Reshaping a minibinder against an Agrobacterium DUF6074 protein

A glycine sits partway along a helix of the target, a DUF6074 family protein from Agrobacterium. Lacking a side chain, it leaves a shallow dip among alanine, methionine and valines, with charged residues farther out. All structures and outcomes here are computational predictions from a structural model, likely but not verified by experiment.

Target sequence: MNSPPSECEIIVFPPSRQIGKARRLAELMIPLQIKEERKRAASYYSRQRDRFDIQMIAAGYSLERRKAELGLFEETLAIEMGRFVVKLAKQKKAEKAKQDERERVQE

Starting minibinder, 89 residues: MSNEERRRKIRELIRGVERVLRRGSGREPEDVYEEIMSHRGPIRFTGSEPFEILEALSDAIKSELSPEAKARFYRIAIRILERRLREIR

In silico complex, binder last:
């Protein structure tokens, strides 16, 4: 059996650097929060948090380091959630403008 | 960017949001939010602030930008910007 890779040979991105996962999670959570399904949104977050914690334990992170990384991920998540909310707001505005223009043309 | 320039921009943003709140027209919440977050590196949110302003923005959008929800968002944004301004001394 091959020995486990060294720290330098394992490409394990800490949660704070996984912007793609934060973005995907934001896209799952925001629609649920808008529909007032907060428990379902929290469940998606909790499952991701648990997966990160398992990965960090396996990588040898101390409890203090795991807390720090999760805190930074939460900040990244809040940013990506905000970006998605803004995207939805701009989409709604564009859709309303198209509808208003369509109604004027029919007159 | 110097701290003096940062303070000036934050003051200008505060005044702009206050005008929108007073007049009931002007910059929409999503544009204000984007500008605030574009300074995220220099801005250090504390405690629940990142989620508080996000929730206020989301409520405004959920309400289809109702005047009440927009006003709540603008007030929260002003409070966060004022705290940031005090920290850049």
């Amino acid at each position: 059996m091959n020995s486990p890779p060294s720290e330098c040979e394992i490409i394990v991105f800490p949660p704070s650097r996984q912007i793609g996962k934060a973005r995907r999670l934001a896209e799952l959570m925001i629609p649920l929060q808008i529909k007032e399904e907060r428990k379902r949104a929290a469940s998606y977050y909790s499952r991701q948090r648990d997966r990160f914690d398992i990965q960090m334990i396996a990588a040898g992170y101390s409890l203090e380091r795991r807390k720090a990384e999760l805190g930074l991920f939460e900040e990244t998540l809040a940013i990506e959630m905000g970006r998605f909310v803004v995207k939805l707001a701009k989409q709604k505005k564009a859709e309303k403008a198209k509808q208003d223009e369509r109604e004027r043309v029919q007159e | 960017m110097s701290n003096e320039e940062r303070r000036r921009k934050i003051r200008e943003l505060i005044r702009g949001v206050e005008r929108v709140l007073r007049r009931g027209s002007g910059r929409e919440p999503e544009d204000v939010y984007e500008e605030i977050m574009s300074h995220r590196g220099p801005i250090r949110f504390t405690g629940s602030e990142p989620f508080e302003i996000l929730e206020a923005l989301s409520d405004a959008i959920k309400s289809e930008l109702s005047p009440e929800a927009k006003a709540r968002f603008y007030r929260i944004a002003i409070r966060i910007l004022e705290r940031r301004l005090r920290e850049i001394r």

The binder meets the surface around that glycine, G82, with its second and third helices. Each variant is built on the running best, initially the starting design, and compared with it. Mutated residues are always the binder's, and the residues they contact are the target's.

The first variant combines L54→I, L57→V and K62→M in the third helix. L54 rests against target A78 and M81, L57 against V85, and K62 forms a salt bridge with E36. It ranks far worse, and the model cannot place it reliably. Beta-branched side chains suit helices less than leucine does, and methionine cannot pair with an acid, so any of the three could be responsible.

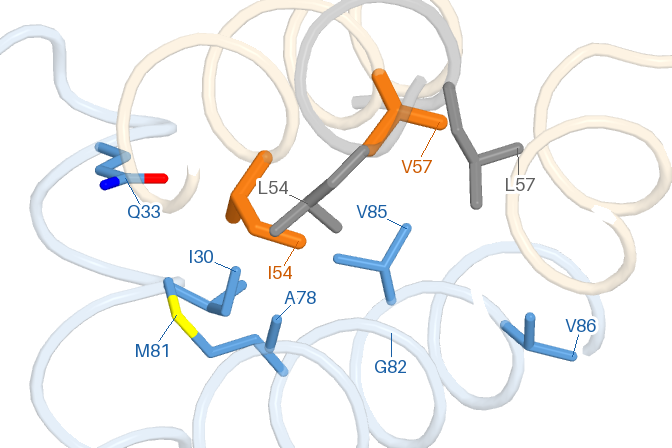
L54→I and L57→V near target A78, M81 and V85, with old side chains gray, new ones orange and target residues blue. Here and below, any dashes link polar atoms that lie close in one sampled model; the text follows the consensus of the predictions, so the two can differ.

Next come E28→M, E34→N and R40→W. Loop residue E28 grazes target K93, while in the second helix E34 lies on V86 and pairs with K90, and R40 leans on I79. Predicted binding is much weaker, with no dependable arrangement. Removing two acids that face lysines may be the cause.

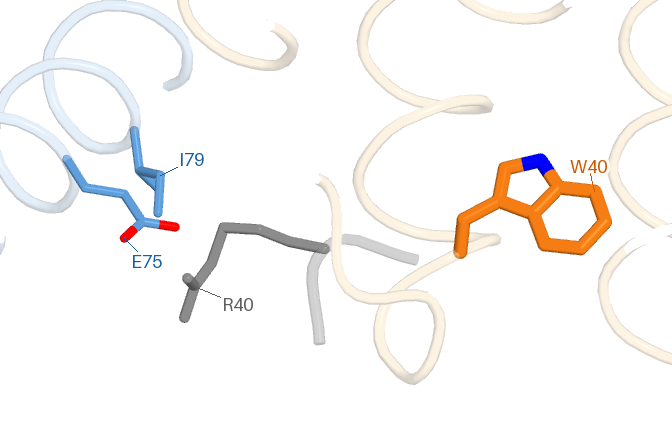
R40→W near target E75 and I79, overlaid on the earlier pose.

L54→Y and K62→A revisit the leucine on target A78 and M81 and the lysine paired with E36. The variant ranks far worse and finds no clear fit. The larger ring may crowd the interface, or the lost salt bridge may matter.

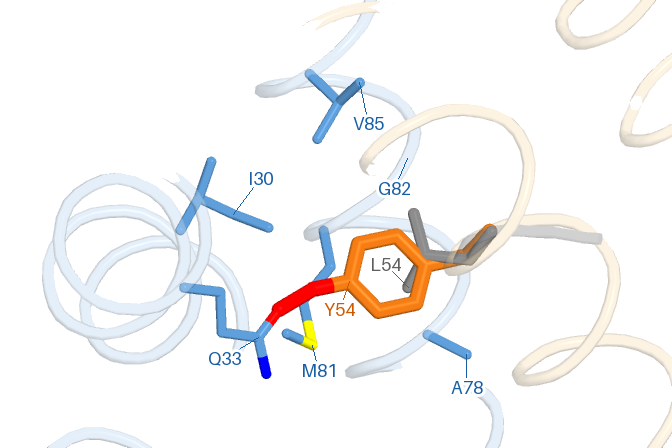
L54→Y among target Q33, A78 and M81.

D31→N alters a second-helix acid at the fringe of target K90 and K93, and L57→F enlarges the leucine on V85. Together they are predicted to weaken binding. N31 makes no lasting contact, F57 sits on G82 and V86, and the binder shifts, breaking the salt bridges from its E30 to target K93 and its E34 to K90. The ring may be too bulky here.

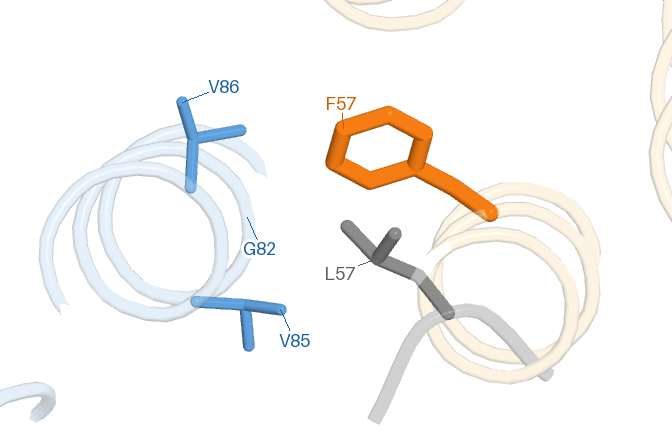
L57→F beside target G82, V85 and V86.

F51→Y adds a hydroxyl to a third-helix ring lying on target E74 and A78, and L65→Q changes a loop residue with no regular partner. This variant ranks better and becomes the running best. Y51 hydrogen-bonds to the backbone of E74 and Q65 to K93, which binder E28 now also pairs with. Polar contacts at both ends of the site plausibly steady the binder.

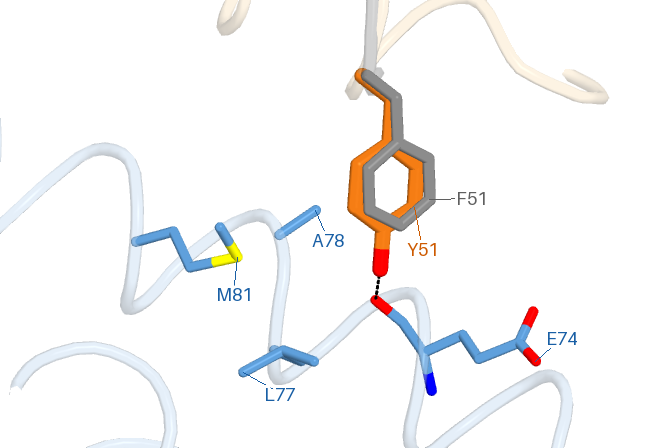
F51→Y near target E74 and A78.

L54→H and L57→I replace leucines that both now touch target V85, with L54 also on M81. Predicted binding is weaker. H54 meets A78 and M81, I57 moves to V86, and the shifted binder loses its Y51 hydrogen bond. The new shapes seem to fit this flat surface less well.

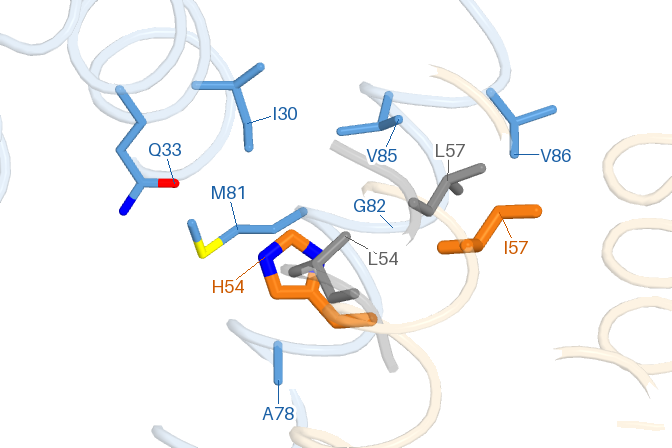
L54→H and L57→I near target M81, V85 and V86.

Y33→F strips the hydroxyl from the second-helix ring over target G82 and V86, while E64→S removes a loop acid paired with K92. The result ranks far worse, and its placement is uncertain. Either the hydroxyl or the salt bridge could be what it misses.

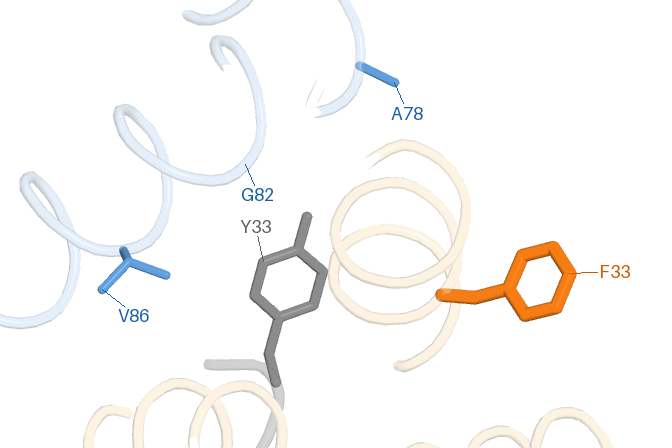
Y33→F by target G82 and V86, overlaid on the earlier pose.

E28→S and E30→L replace two acids paired with target K93; E30, in the second helix, also covers V86 and A89. The pair is predicted to weaken binding sharply, leaving no convincing complex. Leucine can mimic glutamate's nonpolar stem but not its charge, which the lysine probably needs.

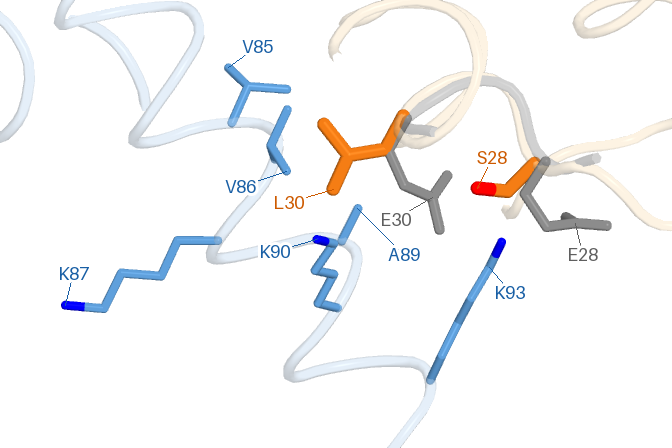
E30→L and E28→S near target V86, A89 and K93, overlaid on the earlier pose.

Y33→N and Y51→T shrink the ring over target G82 and V86 and the ring by E74 and A78. This variant ranks far worse, without a settled position. Small polar side chains probably cannot cover the glycine and alanine as rings do.

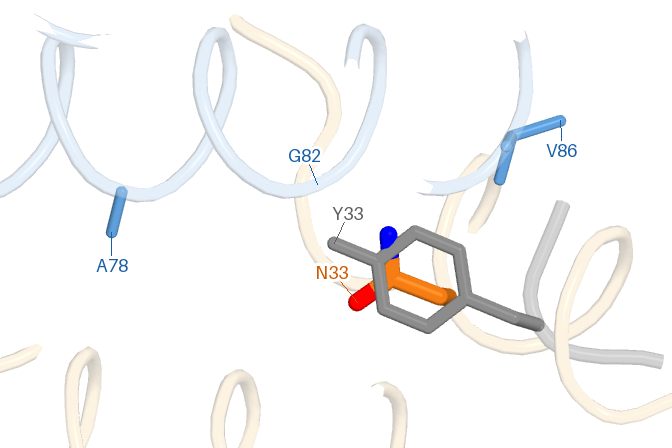
Y33→N near target A78, G82 and V86.

Y51→F gives up the hydrogen bond to target E74, and L54→K replaces the leucine on M81 and V85. Predicted binding is stronger, and both mutations enter the running best. F51 only brushes A78, while K54 lies along M81 and G82. Lysine's long stem may follow the shallow surface while keeping its charge in water, and the hydrogen bond appears dispensable.

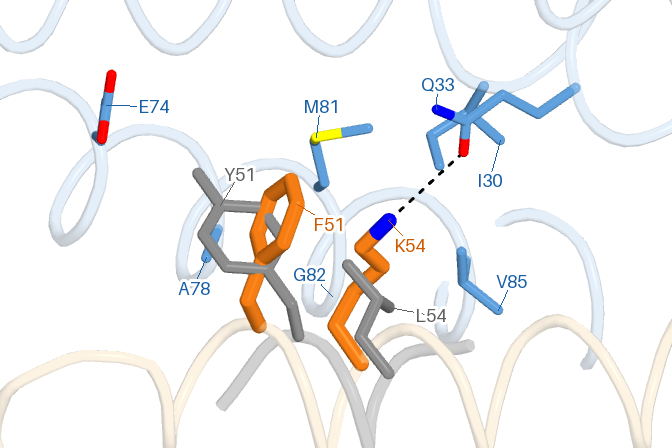
L54→K and Y51→F near target E74, A78, M81 and G82.

R40→P, F51→Y and K54→Y change the arginine on target I79, the ring skimming A78 and the lysine on M81 and G82. The variant ranks worse. Y54 reaches target I30 and M81 and hydrogen-bonds to Q33, and Y51 still skims A78, but P40 loses touch and binder E55 loses its salt bridge with R38. Proline may also distort the second helix.

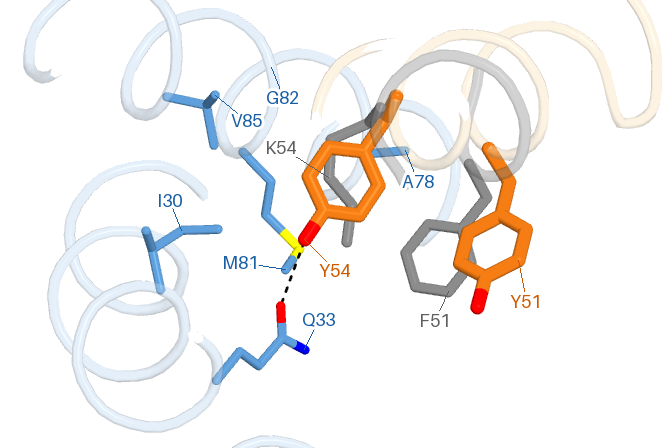
K54→Y and F51→Y near target I30, Q33, A78 and M81.

Y33→F, on the ring over target G82 and V86, now comes with E35→D, at a second-helix position with no steady partner, and S58→F, at a third-helix serine that just reaches V85. They are predicted to strengthen binding and are carried forward. F33 adds R83 to its contacts, D35 stays unengaged, and F58 settles on Q33 and I34 of another target helix. Binder D31 also pairs with K90, and M37 meets I79. The newly covered surface is a plausible source of the gain. Since F33 is tolerated here, the earlier setback points more toward E64→S.

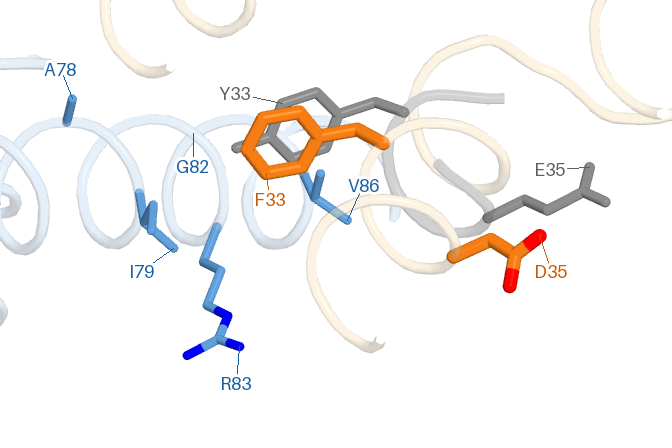
Y33→F and E35→D, with target G82, R83 and V86.

D31→Q removes the acid paired with target K90, and K54→Y replaces the lysine along A78, M81 and G82. Predicted binding is about the same, so the running best stands. Q31 loses contact, while Y54 keeps the lysine's partners, adds I30 and hydrogen-bonds to Q33. Gains and losses may cancel, and tyrosine alone seems unlikely to explain the earlier drops.

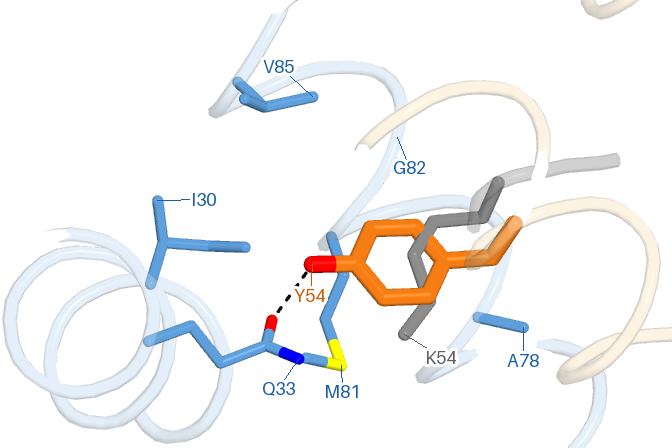
K54→Y among target I30, Q33, M81 and G82.

E55→R and I61→R put arginines in the third helix, replacing the acid paired with target R38 and the isoleucine on V85 and A89. The variant ranks far worse. R55 sits close to R38, and R61 keeps only V85. Charge repulsion and lost nonpolar packing probably both contribute.

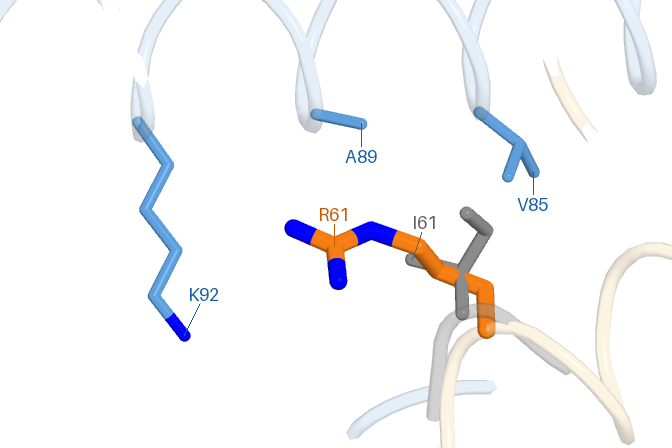
I61→R near target V85, A89 and K92.

E30→D shortens the acid that lies on target V86 and K90 and pairs with K93. With it come F45→Y, in a loop grazing E75, and I61→A, over V85 and A89. Predicted binding is far weaker, and no trustworthy pose emerges. Aspartate may lack the reach, and alanine the bulk, to preserve those contacts.

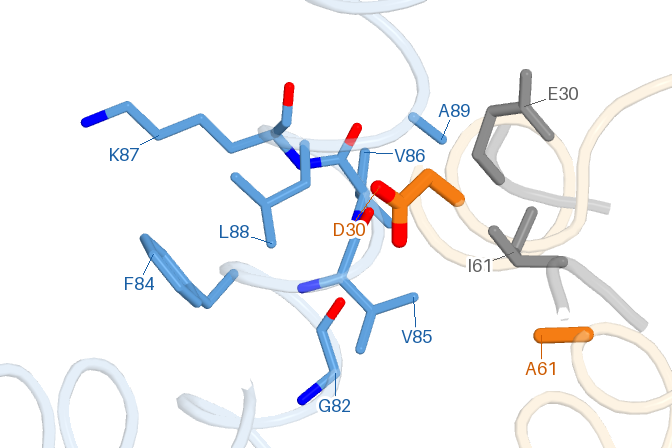
E30→D and I61→A near target V85, V86 and A89, overlaid on the earlier pose.

E30→A and L57→T trim the same partner of target K93 and the leucine on G82 and V85. The combination ranks far worse. A30 retains only V86, which T57 scarcely reaches. Losing a salt bridge and central packing together is the likely reason.

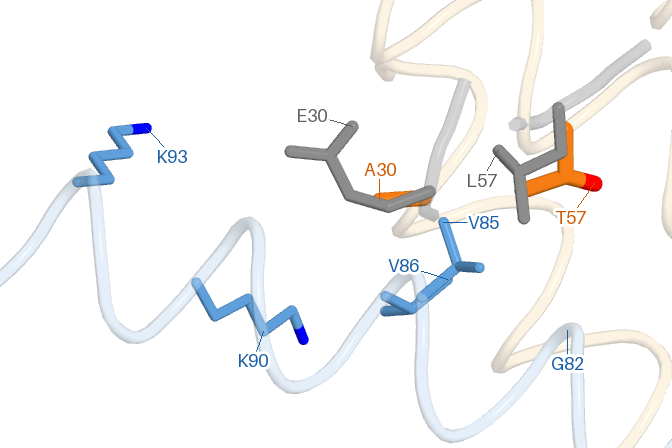
E30→A and L57→T near target G82, V85, V86 and K93.

E28→D, E34→V and E55→I alter three glutamates: one at the edge of target K93, one on V86 and paired with K90, and one paired with R38. They are predicted to weaken binding greatly, and the model cannot settle on a complex. Nonpolar replacements presumably leave K90 and R38 short of counter-charge.

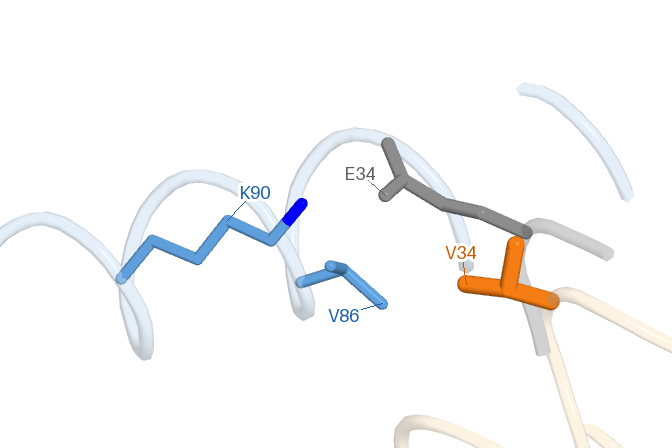
E34→V beside target V86 and K90.

E34→R reverses the charge by target V86 and K90, and F45→K replaces the loop ring skimming E75. This variant ranks far worse. K45 only brushes G71 and E75, while R34 sits near K90, which also loses its salt bridge with binder D31. Repulsion is the natural explanation.

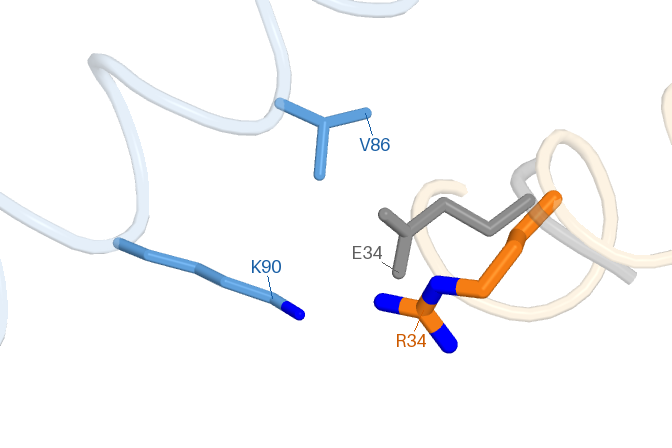
E34→R beside target V86 and K90.

E52→R changes a third-helix residue without a steady partner, E55→Q neutralizes the partner of target R38, and F58→Y modifies the ring on Q33 and I34. Predicted binding is much weaker. R52 remains unengaged, Q55 hardly reaches R38, and Y58 trades Q33 for V85. The missing salt bridge may be to blame, as in the other variants changing E55, though none changes it alone.

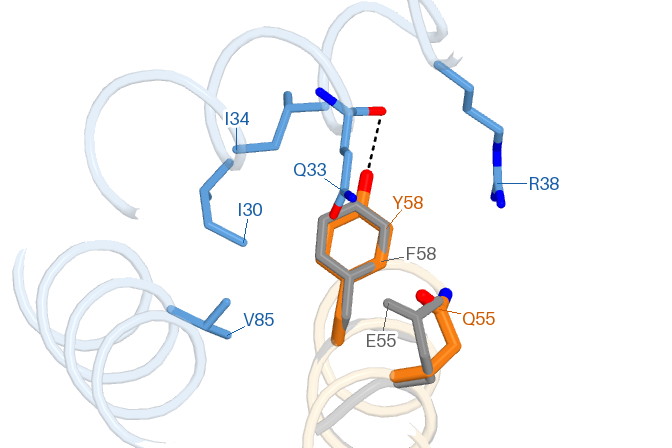
F58→Y and E55→Q near target Q33, I34, R38 and V85.

The best design overall carries Y33→F, E35→D, L54→K, S58→F and L65→Q. It ranks far better than the start, and its interface is predicted with confidence.

Final sequence: MSNEERRRKIRELIRGVERVLRRGSGREPEDVFEDIMSHRGPIRFTGSEPFEIKEALFDAIKSEQSPEAKARFYRIAIRILERRLREIR

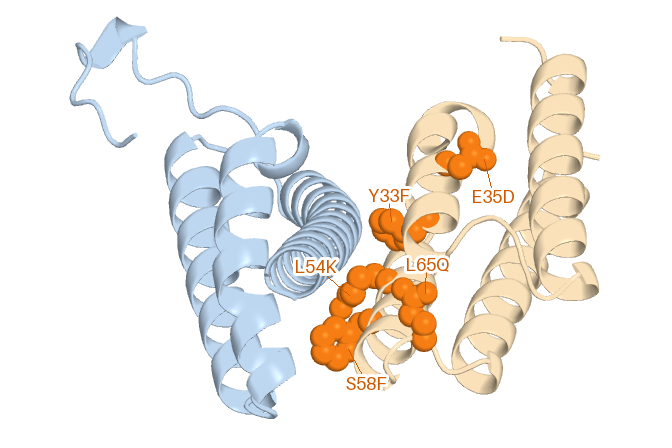
The final complex, with the target pale blue, the binder pale orange and side chains that differ from the start as orange spheres.

The predictions favor a binder that covers the nonpolar center around target G82: a ring at binder position 33 over G82 and V86, leucine at 57 and isoleucine at 61 along V85, and phenylalanine at 58 against Q33 and I34. Position 54 is more flexible, accommodating lysine or tyrosine along A78 and M81.

Around that center they favor complementary charges: binder E30 for target K93, E34 for K90, E55 for R38 and K62 for E36, with E64 possibly helping near K92. Because mutations come in groups, each preference is an inference. The changes to avoid appear to be neutralizing or reversing those charges, shortening E30, and shrinking the side chains at 33, 57 and 61.